How does a binder hold a surface that is greasy and charged at the same time? The target here is a Nif11 family protein from an unclassified Sphingomonas, and the sequence may be only one domain of it. Its binding site is mostly helical. Leucines, a phenylalanine and a tryptophan offer nonpolar grip, but arginines and acids crowd around them, so each binder side chain must suit both its nearest neighbor and the charges beyond.

The binder is a nanobody, which reaches the target mainly through its loops, CDR1 to CDR3. All structures and outcomes below are computed, not measured, so read every binding effect as a model's prediction rather than a laboratory result. Residues are numbered sequentially along each chain, not by an antibody scheme.

Target sequence: MTVQNALLFLATARRDAALRTELDAQRDDSGALCRLGRARGLEFDPGALQQAFRHEWALRALREGKGGG

Starting nanobody: QVQLVESGGGLVQAGGSLRLSCAVSGRTFSSYNMGWFRQAPGKEREFVAGIFSLFGTTYVADSAKGRFTISRDNAKNSVYLQMDSLKPEDTALYYCAATRSLLGGSGVRPSNYDYWGQGTQVTVSS

This is the structural model for those sequences.
Amino acid sequence: MTVQNALLFLATARRDAALRTELDAQRDDSGALCRLGRARGLEFDPGALQQAFRHEWALRALREGKGGG
Amino acid sequence: QVQLVESGGGLVQAGGSLRLSCAVSGRTFSSYNMGWFRQAPGKEREFVAGIFSLFGTTYVADSAKGRFTISRDNAKNSVYLQMDSLKPEDTALYYCAATRSLLGGSGVRPSNYDYWGQGTQVTVSS
């Protein structure tokens, strides 16, 4: 599922400072971000990337807010 | 380097509306992920809403979902929080926050944000 690939790409970047630097250099270019993912074997399109960002925010809100409890 | 100035707070009756503004100084506004936090007396700062530079993607905390809307205007270097259907529980000091990191701004913790405004008070009376 392409959203799952985008989520994994974001998770990988959280642990990889070099990749995070590349993401930040391309932060306004979703096509470039998708190409970075593909170069790492993680295929997703801009819509999947957008959903992944929103999904990750929701997950973090649950973990760090009082969600779950 | 970057300065954030909130405005638009005030006293409002329950059920009313307010629009908060955050004016952002600096040449790189469009590159920042922006968030709104709030802090009631004796409580920790809590995430209210955020907006990414990429896609304009937004997220609103569950406590405010359906009532608050975050937006940005890159031409005016500003971020807005439209607050409708206000409740007394929304009474707090509201802060605008920013980070340049795309991933740092997955951002529901204050520690995820690098720059902060002074806050604007919102008081909702019954």
């Amino acid at each position: 599922m392409t959203v799952q690939n985008a989520l994994l790409f974001l998770a990988t970047a959280r642990r990889d400072a070099a990749l995070r630097t590349e993401l930040d250099a391309q932060r306004d270019d979703s096509g470039a971000l998708c190409r970075l993912g593909r170069a790492r074997g993680l295929e997703f399109d801009p819509g999947a990337l957008q959903q992944a960002f929103r999904h990750e925010w929701a997950l973090r809100a649950l973990r760090e807010g009082k969600g779950g409890g | 380097q970057v300065q954030l100035v909130e405005s638009g707070g005030g006293l409002v009756q329950a059920g009313g509306s307010l629009r908060l503004s955050c004016a952002v100084s600096g040449r790189t506004f469009s590159s920042y992920n922006m968030g709104w936090f709030r802090q009631a007396p004796g409580k920790e700062r809590e995430f209210v809403a955020g907006i990414f530079s990429l896609f304009g993607t937004t997220y609103v905390a569950d406590s405010a979902k359906g009532r608050f809307t975050i937006s940005r205007d890159n031409a005016k270097n500003s971020v807005y929080l439209q607050m409708d259907s206000l409740k007394p529980e929304d009474t707090a000091l509201y802060y605008c926050a920013a980070t340049r990191s795309l991933l740092g701004g997955s951002g529901v913790r204050p520690s995820n944000y690098d720059y902060w405004g002074q806050g604007t008070q919102v008081t909702v009376s019954s």

## F52Q in CDR2

Phe52 of the binder packs on the target's Phe53 and Trp57. What happens when this aromatic ring becomes a polar, flexible glutamine?

The mutant ranks higher than the starting design and becomes the best design so far. Gln52 keeps Phe53 but gives up Trp57, which the binder's Phe47, a framework residue, now covers. That replacement contact may be why losing the ring costs so little, though it doesn't explain the gain.

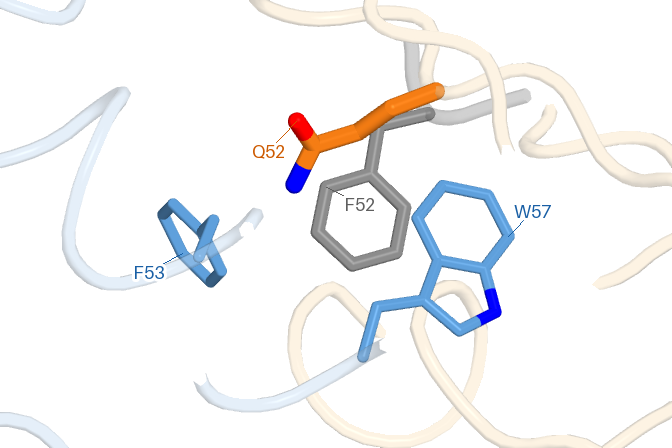
Close-up of F52Q, with the old side chain in gray, the new one in orange and the target's Phe53 and Trp57 in blue. The close-ups each come from a single predicted structure, whose polar contacts are dashed; the text counts only contacts that most of the models share.

## L103Y in CDR3

Leu103 lies against the target's Ala13, Arg14 and Arg20. Would a tyrosine, larger and partly polar, suit this spot?

It is predicted to bind more tightly, and the edit is carried forward. Tyr103 leaves Ala13 but packs on Arg14, Arg20, Glu56 and Arg60, and its side chain hydrogen-bonds to Glu56. The backbone hydrogen bond to Arg60 remains. Tyrosine probably helps by pairing an aromatic face with a polar group among charged neighbors.

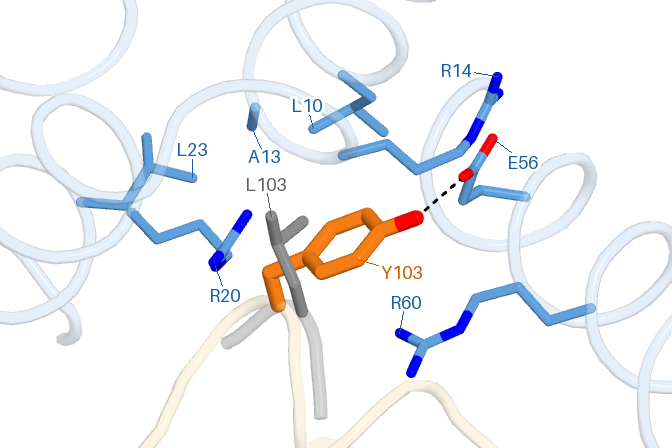
Close-up of L103Y, with the target's Leu10, Ala13, Arg14, Arg20, Leu23, Glu56 and Arg60.

## F55Y in CDR2

Phe55 of the binder nestles among the target's Ser30, Pro46, Leu49, Gln50 and Phe53. Can it take on a single hydroxyl group?

This mutant ranks far lower, so Phe55 stays. The model no longer places residue 55 with confidence, leaving no new contacts to read. A plausible reason is that the added polar group sits poorly in a largely nonpolar pocket.

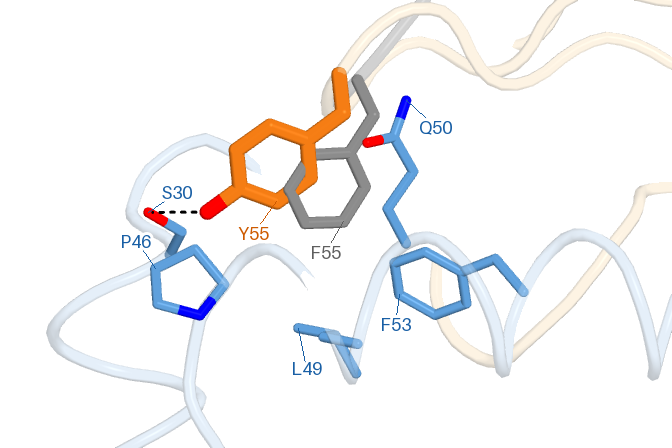
Close-up of F55Y, with the target's Ser30, Pro46, Leu49, Gln50 and Phe53.

## T57V, S106I and N112D in CDR2 and CDR3

Thr57 packs on the target's Arg54, Ser106 touches Trp57, and Asn112 hydrogen-bonds to Arg60. What if the first two turn nonpolar and the third turns acidic?

The triple mutant ranks higher, and all three edits join the best design so far. Val57 adds Trp57 to its contacts. Ile106 now packs on Phe53, Glu56, Trp57 and Arg60, while Asp112 has no steady contact in this pose. The larger nonpolar surface at 106 may contribute, but no mutant separates the three edits.

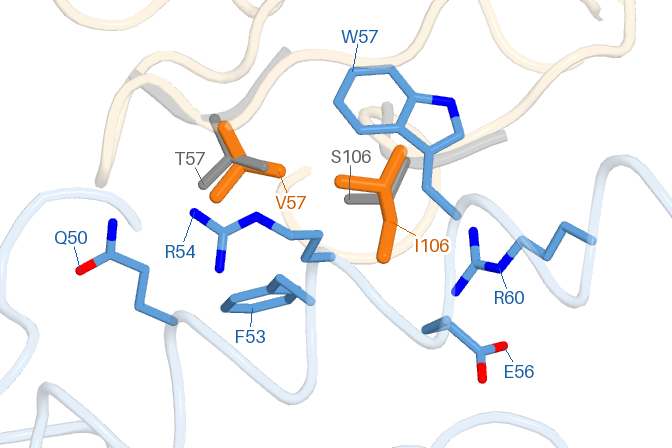
Close-up of S106I and T57V, with the target's Gln50, Phe53, Arg54, Glu56, Trp57 and Arg60.

## Y103L, I106S and R109L in CDR3

Two of these edits undo earlier ones; the third replaces Arg109, which forms a salt bridge with the target's Glu64. How does the loop fare with all three?

It ranks lower, and none is kept. Leu103 loses its contacts with Leu23 and Arg60. Ser106 gains hydrogen bonds to Arg14 and Glu56 but no longer packs on Phe53, and Leu109 still touches Glu64 without the salt bridge. Lost nonpolar contact and lost charge pairing are both possible causes, and this mutant can't tell them apart.

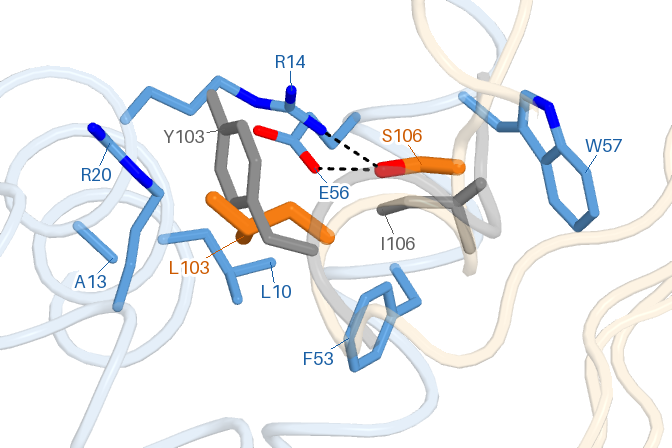
Close-up of Y103L and I106S, with the target's Leu10, Ala13, Arg14, Arg20, Phe53, Glu56 and Trp57.

## Y103L in CDR3

What does the return to leucine at 103 do by itself?

Hardly anything: the mutant ranks about level with the best design so far, which keeps Tyr103. Leu103 holds Ala13, Arg14, Arg20 and the backbone hydrogen bond to Arg60, but loses the side-chain bond to Arg60 and the packing on Leu23. The shared nonpolar contacts may be enough here. The triple mutant's drop therefore points toward I106S, R109L or the combination.

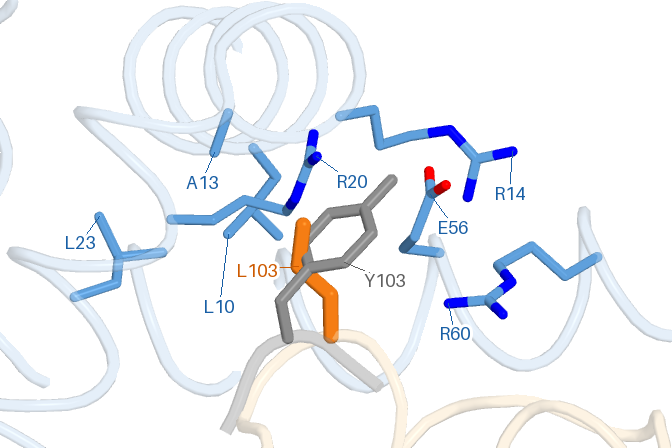
Close-up of Y103L, with the target's Leu10, Ala13, Arg14, Arg20, Leu23, Glu56 and Arg60.

## G50S in CDR2

Gly50 only grazes the target's Trp57. Does it matter if a small side chain appears there?

It matters a great deal, because the mutant ranks far lower and glycine stays. Ser50 grazes Trp57 just as before. The differences lie in CDR3, where Leu102 loses Leu23 and Gly107 loses its backbone hydrogen bond to Trp57. Even a small added side chain may disturb the fit, but the contacts alone don't account for so large a drop.

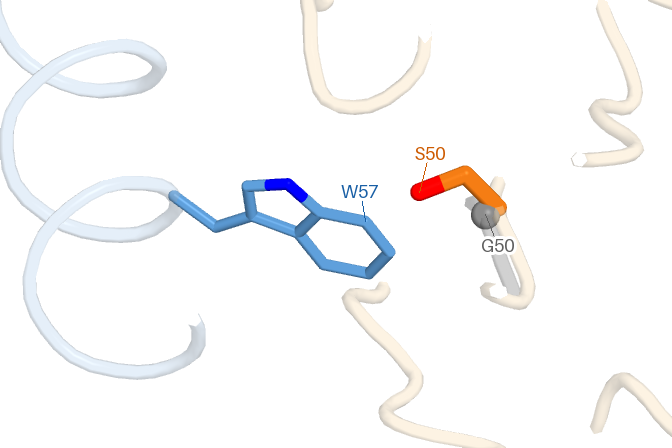
Close-up of G50S, with the target's Trp57.

## G107S in CDR3

Gly107 makes a backbone hydrogen bond to the target's Trp57. Could a serine keep it and add something more?

The result is a near tie, and the best design so far is unchanged. Ser107 keeps that bond, and its side chain adds another to Arg60. Meanwhile Ile106 loses its own backbone hydrogen bond to Trp57, so the gain and the loss may cancel.

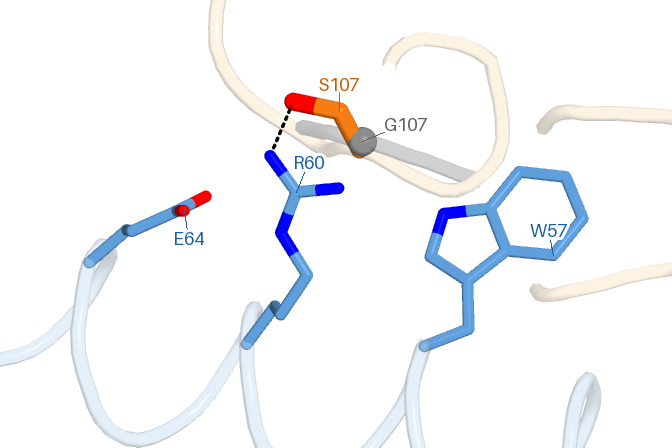
Close-up of G107S, with the target's Trp57, Arg60 and Glu64.

## L54D in CDR2

Leu54 packs on the target's Asp28, with Arg27 close by. Is an acid a better partner for this corner?

The prediction is weaker binding, and leucine stays. Asp54 does form a salt bridge with Arg27 and a hydrogen bond to the backbone of Asp28. But it also brings a negative charge close to Asp28's own, and that repulsion may offset the new bonds.

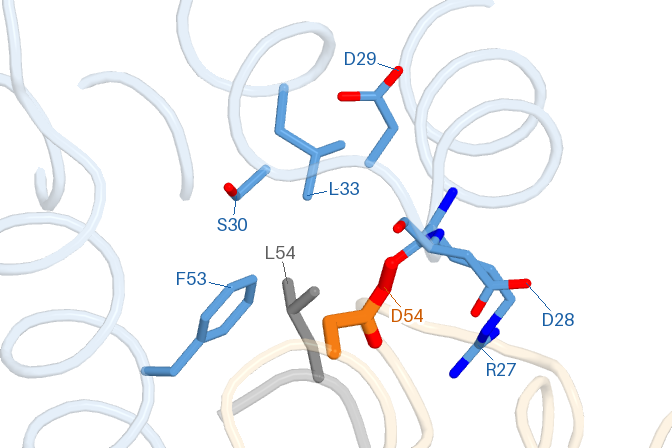
Close-up of L54D, with the target's Arg27, Asp28, Asp29, Ser30, Leu33 and Phe53.

## Y59N and G104P in CDR2 and CDR3

Tyr59 packs on the target's Trp57, Ala58 and Ala61, while Gly104 barely reaches Arg60. What if the first shrinks and the second becomes rigid proline?

The double mutant ranks far lower and is dropped. Asn59 keeps only Trp57, as might be expected of a smaller side chain. Pro104 touches no more than glycine did, yet neighboring Tyr103 loses its packing and backbone hydrogen bond with Arg60. Either edit, or both, could be responsible.

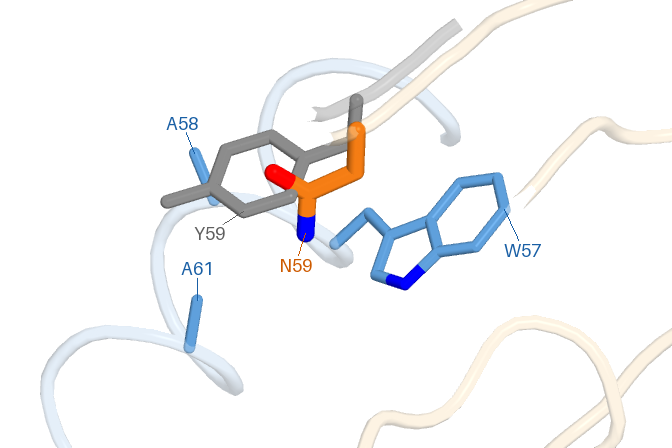
Close-up of Y59N, with the target's Trp57, Ala58 and Ala61.

## F55W in CDR2

If position 55 sits in a nonpolar pocket, would a bigger aromatic ring fill it better?

No, this mutant ranks lower, and Phe55 remains. Trp55 touches the same five residues: Ser30, Pro46, Leu49, Gln50 and Phe53. The one listed loss is elsewhere, where the binder's Arg100 no longer packs on Arg27. Tryptophan may simply be too large, but the contacts barely explain the result.

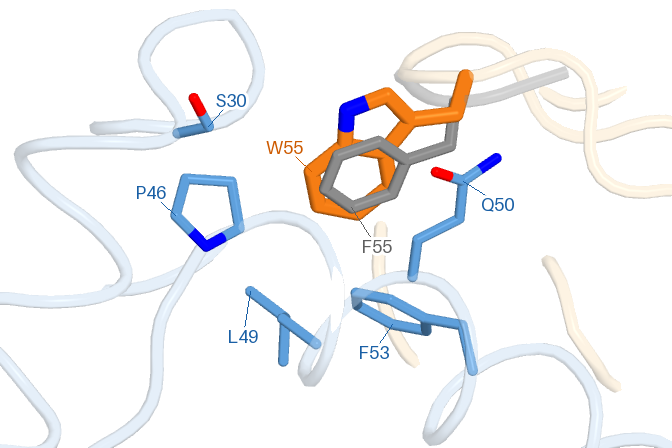
Close-up of F55W, with the target's Ser30, Pro46, Leu49, Gln50 and Phe53.

## L54Y in CDR2

Can position 54 use an aromatic ring with a hydroxyl instead of leucine?

The mutant is predicted to bind much more weakly, so leucine stays again. Tyr54 keeps Asp28 and adds Ser30. Next door, Phe55 gains Leu33 and a backbone hydrogen bond to Gln50 but loses Pro46. On contacts alone this looks like a fair trade, so the drop is unexplained; the extra bulk may strain the loop.

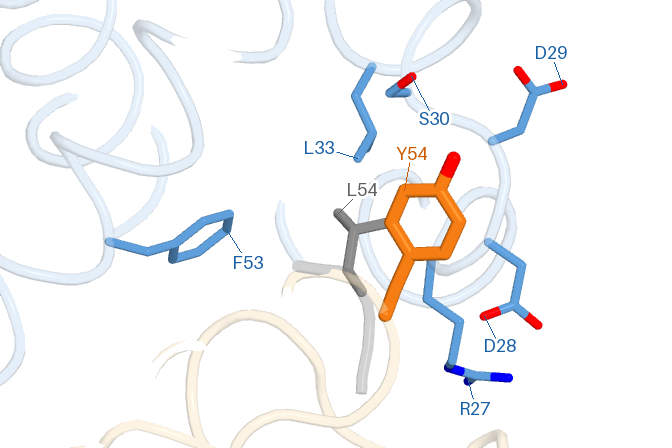
Close-up of L54Y, with the target's Arg27, Asp28, Asp29, Ser30, Leu33 and Phe53.

## I51L, I106K and V108L in CDR2 and CDR3

Ile51 barely meets the target's Trp57, Ile106 packs broadly around it, and Val108 rests on Ala61 and Glu64. How do two leucines and a lysine compare?

The triple mutant ranks far lower, and nothing is carried forward. Leu51 changes little. Leu108 trades Glu64 for Trp57 and Arg60, but Lys106 only grazes those two, losing Phe53, Glu56 and the backbone hydrogen bond to Trp57. A positive charge near Arg60 is a likely handicap, though the edits aren't separated.

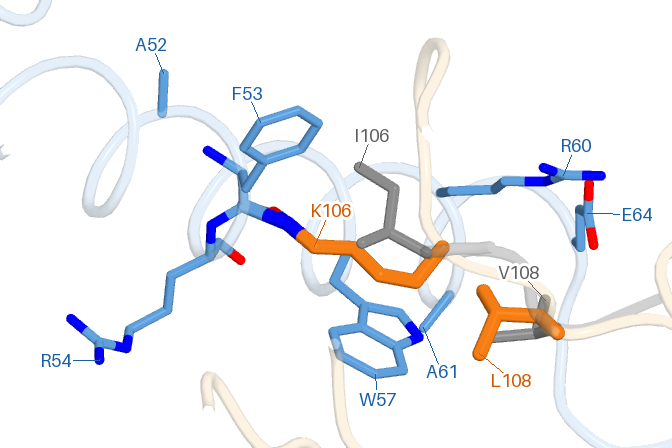
Close-up of I106K and V108L, with the target's Ala52, Phe53, Arg54, Trp57, Arg60, Ala61 and Glu64.

## I106T, G107M and V108H in CDR3

What if this stretch carries a small polar residue, a long flexible one and an aromatic histidine?

It ranks far lower, and the best design so far stands. Thr106 barely reaches Arg60, and Met107 loses the backbone hydrogen bond to Trp57. His108 gains Trp57 but gives up Glu64. Threonine's smaller nonpolar surface may be part of the problem, but the three edits can't be told apart.

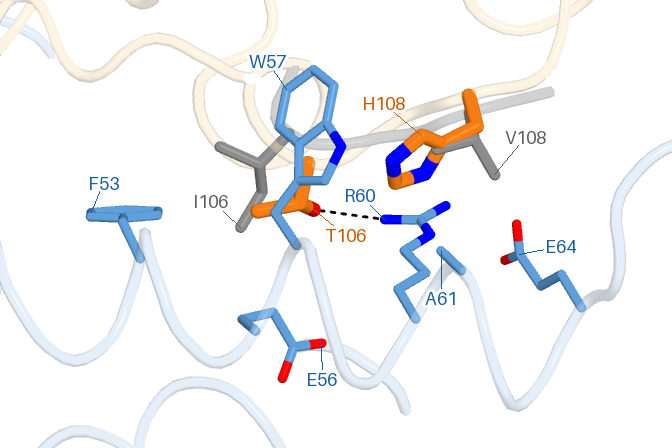
Close-up of I106T and V108H, with the target's Phe53, Glu56, Trp57, Arg60, Ala61 and Glu64.

## L54F, F55Y and G107P in CDR2 and CDR3

Does tyrosine at 55 fare any better beside a phenylalanine at 54, with proline at 107?

It does not: the mutant ranks far lower and is set aside. The model places none of the three new residues with confidence, so there are no contacts to interpret. F55Y has a similarly large cost alone and may account for much of this one; the other two edits remain untested singly.

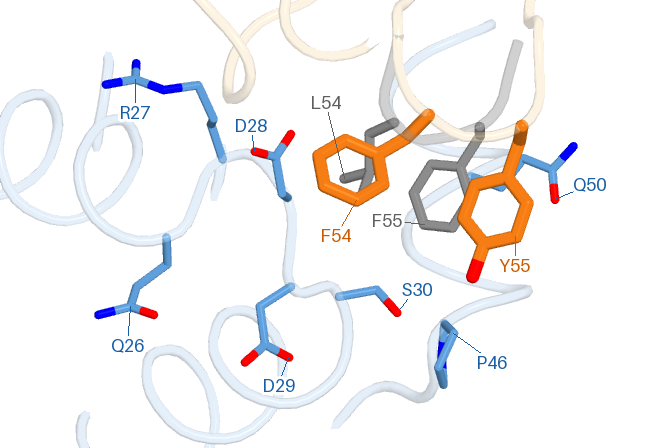
Close-up of F55Y and L54F, laid onto the earlier design's pose, with the target's Gln26, Arg27, Asp28, Asp29, Ser30, Pro46 and Gln50.

## Q52R, Y103L and G104R in CDR2 and CDR3

Can two new arginines find partners here while 103 returns to leucine?

The mutant ranks far lower, and all three edits are dropped. Arg52 does gain Trp57 alongside Phe53, and Leu103 reaches Leu10, but Arg104 barely touches Arg60. Since Y103L alone is nearly neutral, suspicion falls on the arginines or the combination. Extra positive charge may be unwelcome beside the target's own arginines.

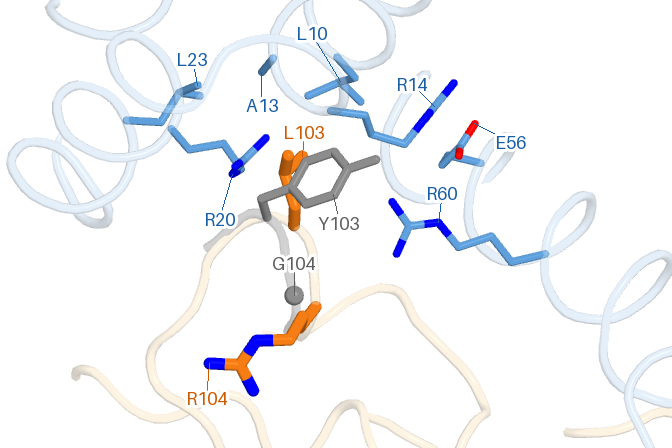
Close-up of Y103L and G104R, with the target's Leu10, Ala13, Arg14, Arg20, Leu23, Glu56 and Arg60.

## Y59R and R109L in CDR2 and CDR3

What if an arginine appears at 59 while the one at 109 becomes leucine?

This mutant ranks higher, and both edits are carried forward. Arg59 packs on Trp57, Ala58 and Ala61 just as tyrosine did, perhaps through the nonpolar part of its long side chain. Leu109 still packs on Glu64 but loses the salt bridge. The contacts don't explain the gain, and the two edits aren't separated.

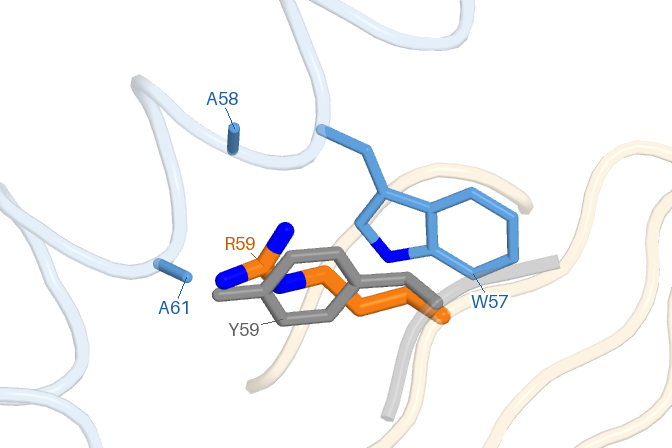
Close-up of Y59R, with the target's Trp57, Ala58 and Ala61.

## The best design overall

Which design comes out on top? It is the mutant just described, which ranks far higher than the starting nanobody and combines F52Q, T57V, Y59R, L103Y, S106I, R109L and N112D. In its predicted pose, Asp112 forms a salt bridge with the target's Arg60, though it also lies near Glu64.

Final sequence: QVQLVESGGGLVQAGGSLRLSCAVSGRTFSSYNMGWFRQAPGKEREFVAGIQSLFGVTRVADSAKGRFTISRDNAKNSVYLQMDSLKPEDTALYYCAATRSLYGGIGVLPSDYDYWGQGTQVTVSS

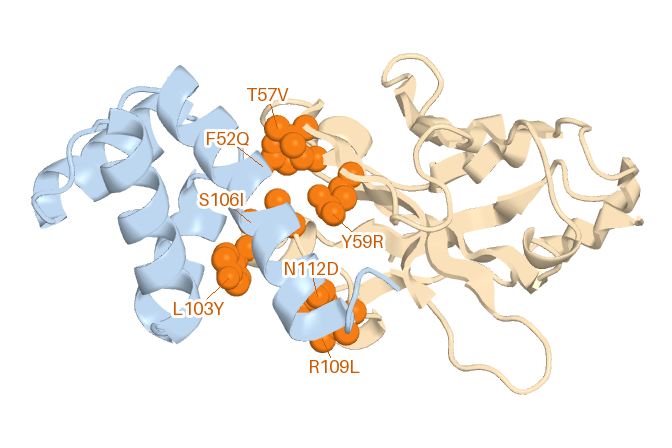
The whole final complex, with the target in pale blue, the binder in pale orange and the side chains that differ from the start as orange spheres.

## What this target wants from a binder

Which positions carry the interface, and what does each need? The predictions favor phenylalanine at 55, in the pocket around Pro46, Leu49 and Phe53; both tyrosine and tryptophan rank lower. They favor leucine at 54, where aspartate and tyrosine each lose. Position 52 does better with glutamine than with phenylalanine.

In CDR3, isoleucine at 106 looks valuable against Phe53 and Trp57. It arrives in a successful trio, and serine, lysine and threonine appear there only in mutants that rank lower, but it is never tested alone. Position 103 accepts tyrosine or leucine. Arginine at 59 with leucine at 109 is favored as a pair.

What should be avoided? Glycine at 50 is best left alone, while 107 tolerates serine. Added positive charge at 52, 104 or 106 appears only in mutants that fall far behind, always with other edits, so caution there is reasonable but not proven. New contacts are also a weak guide by themselves: L54D gains a salt bridge and still ranks lower.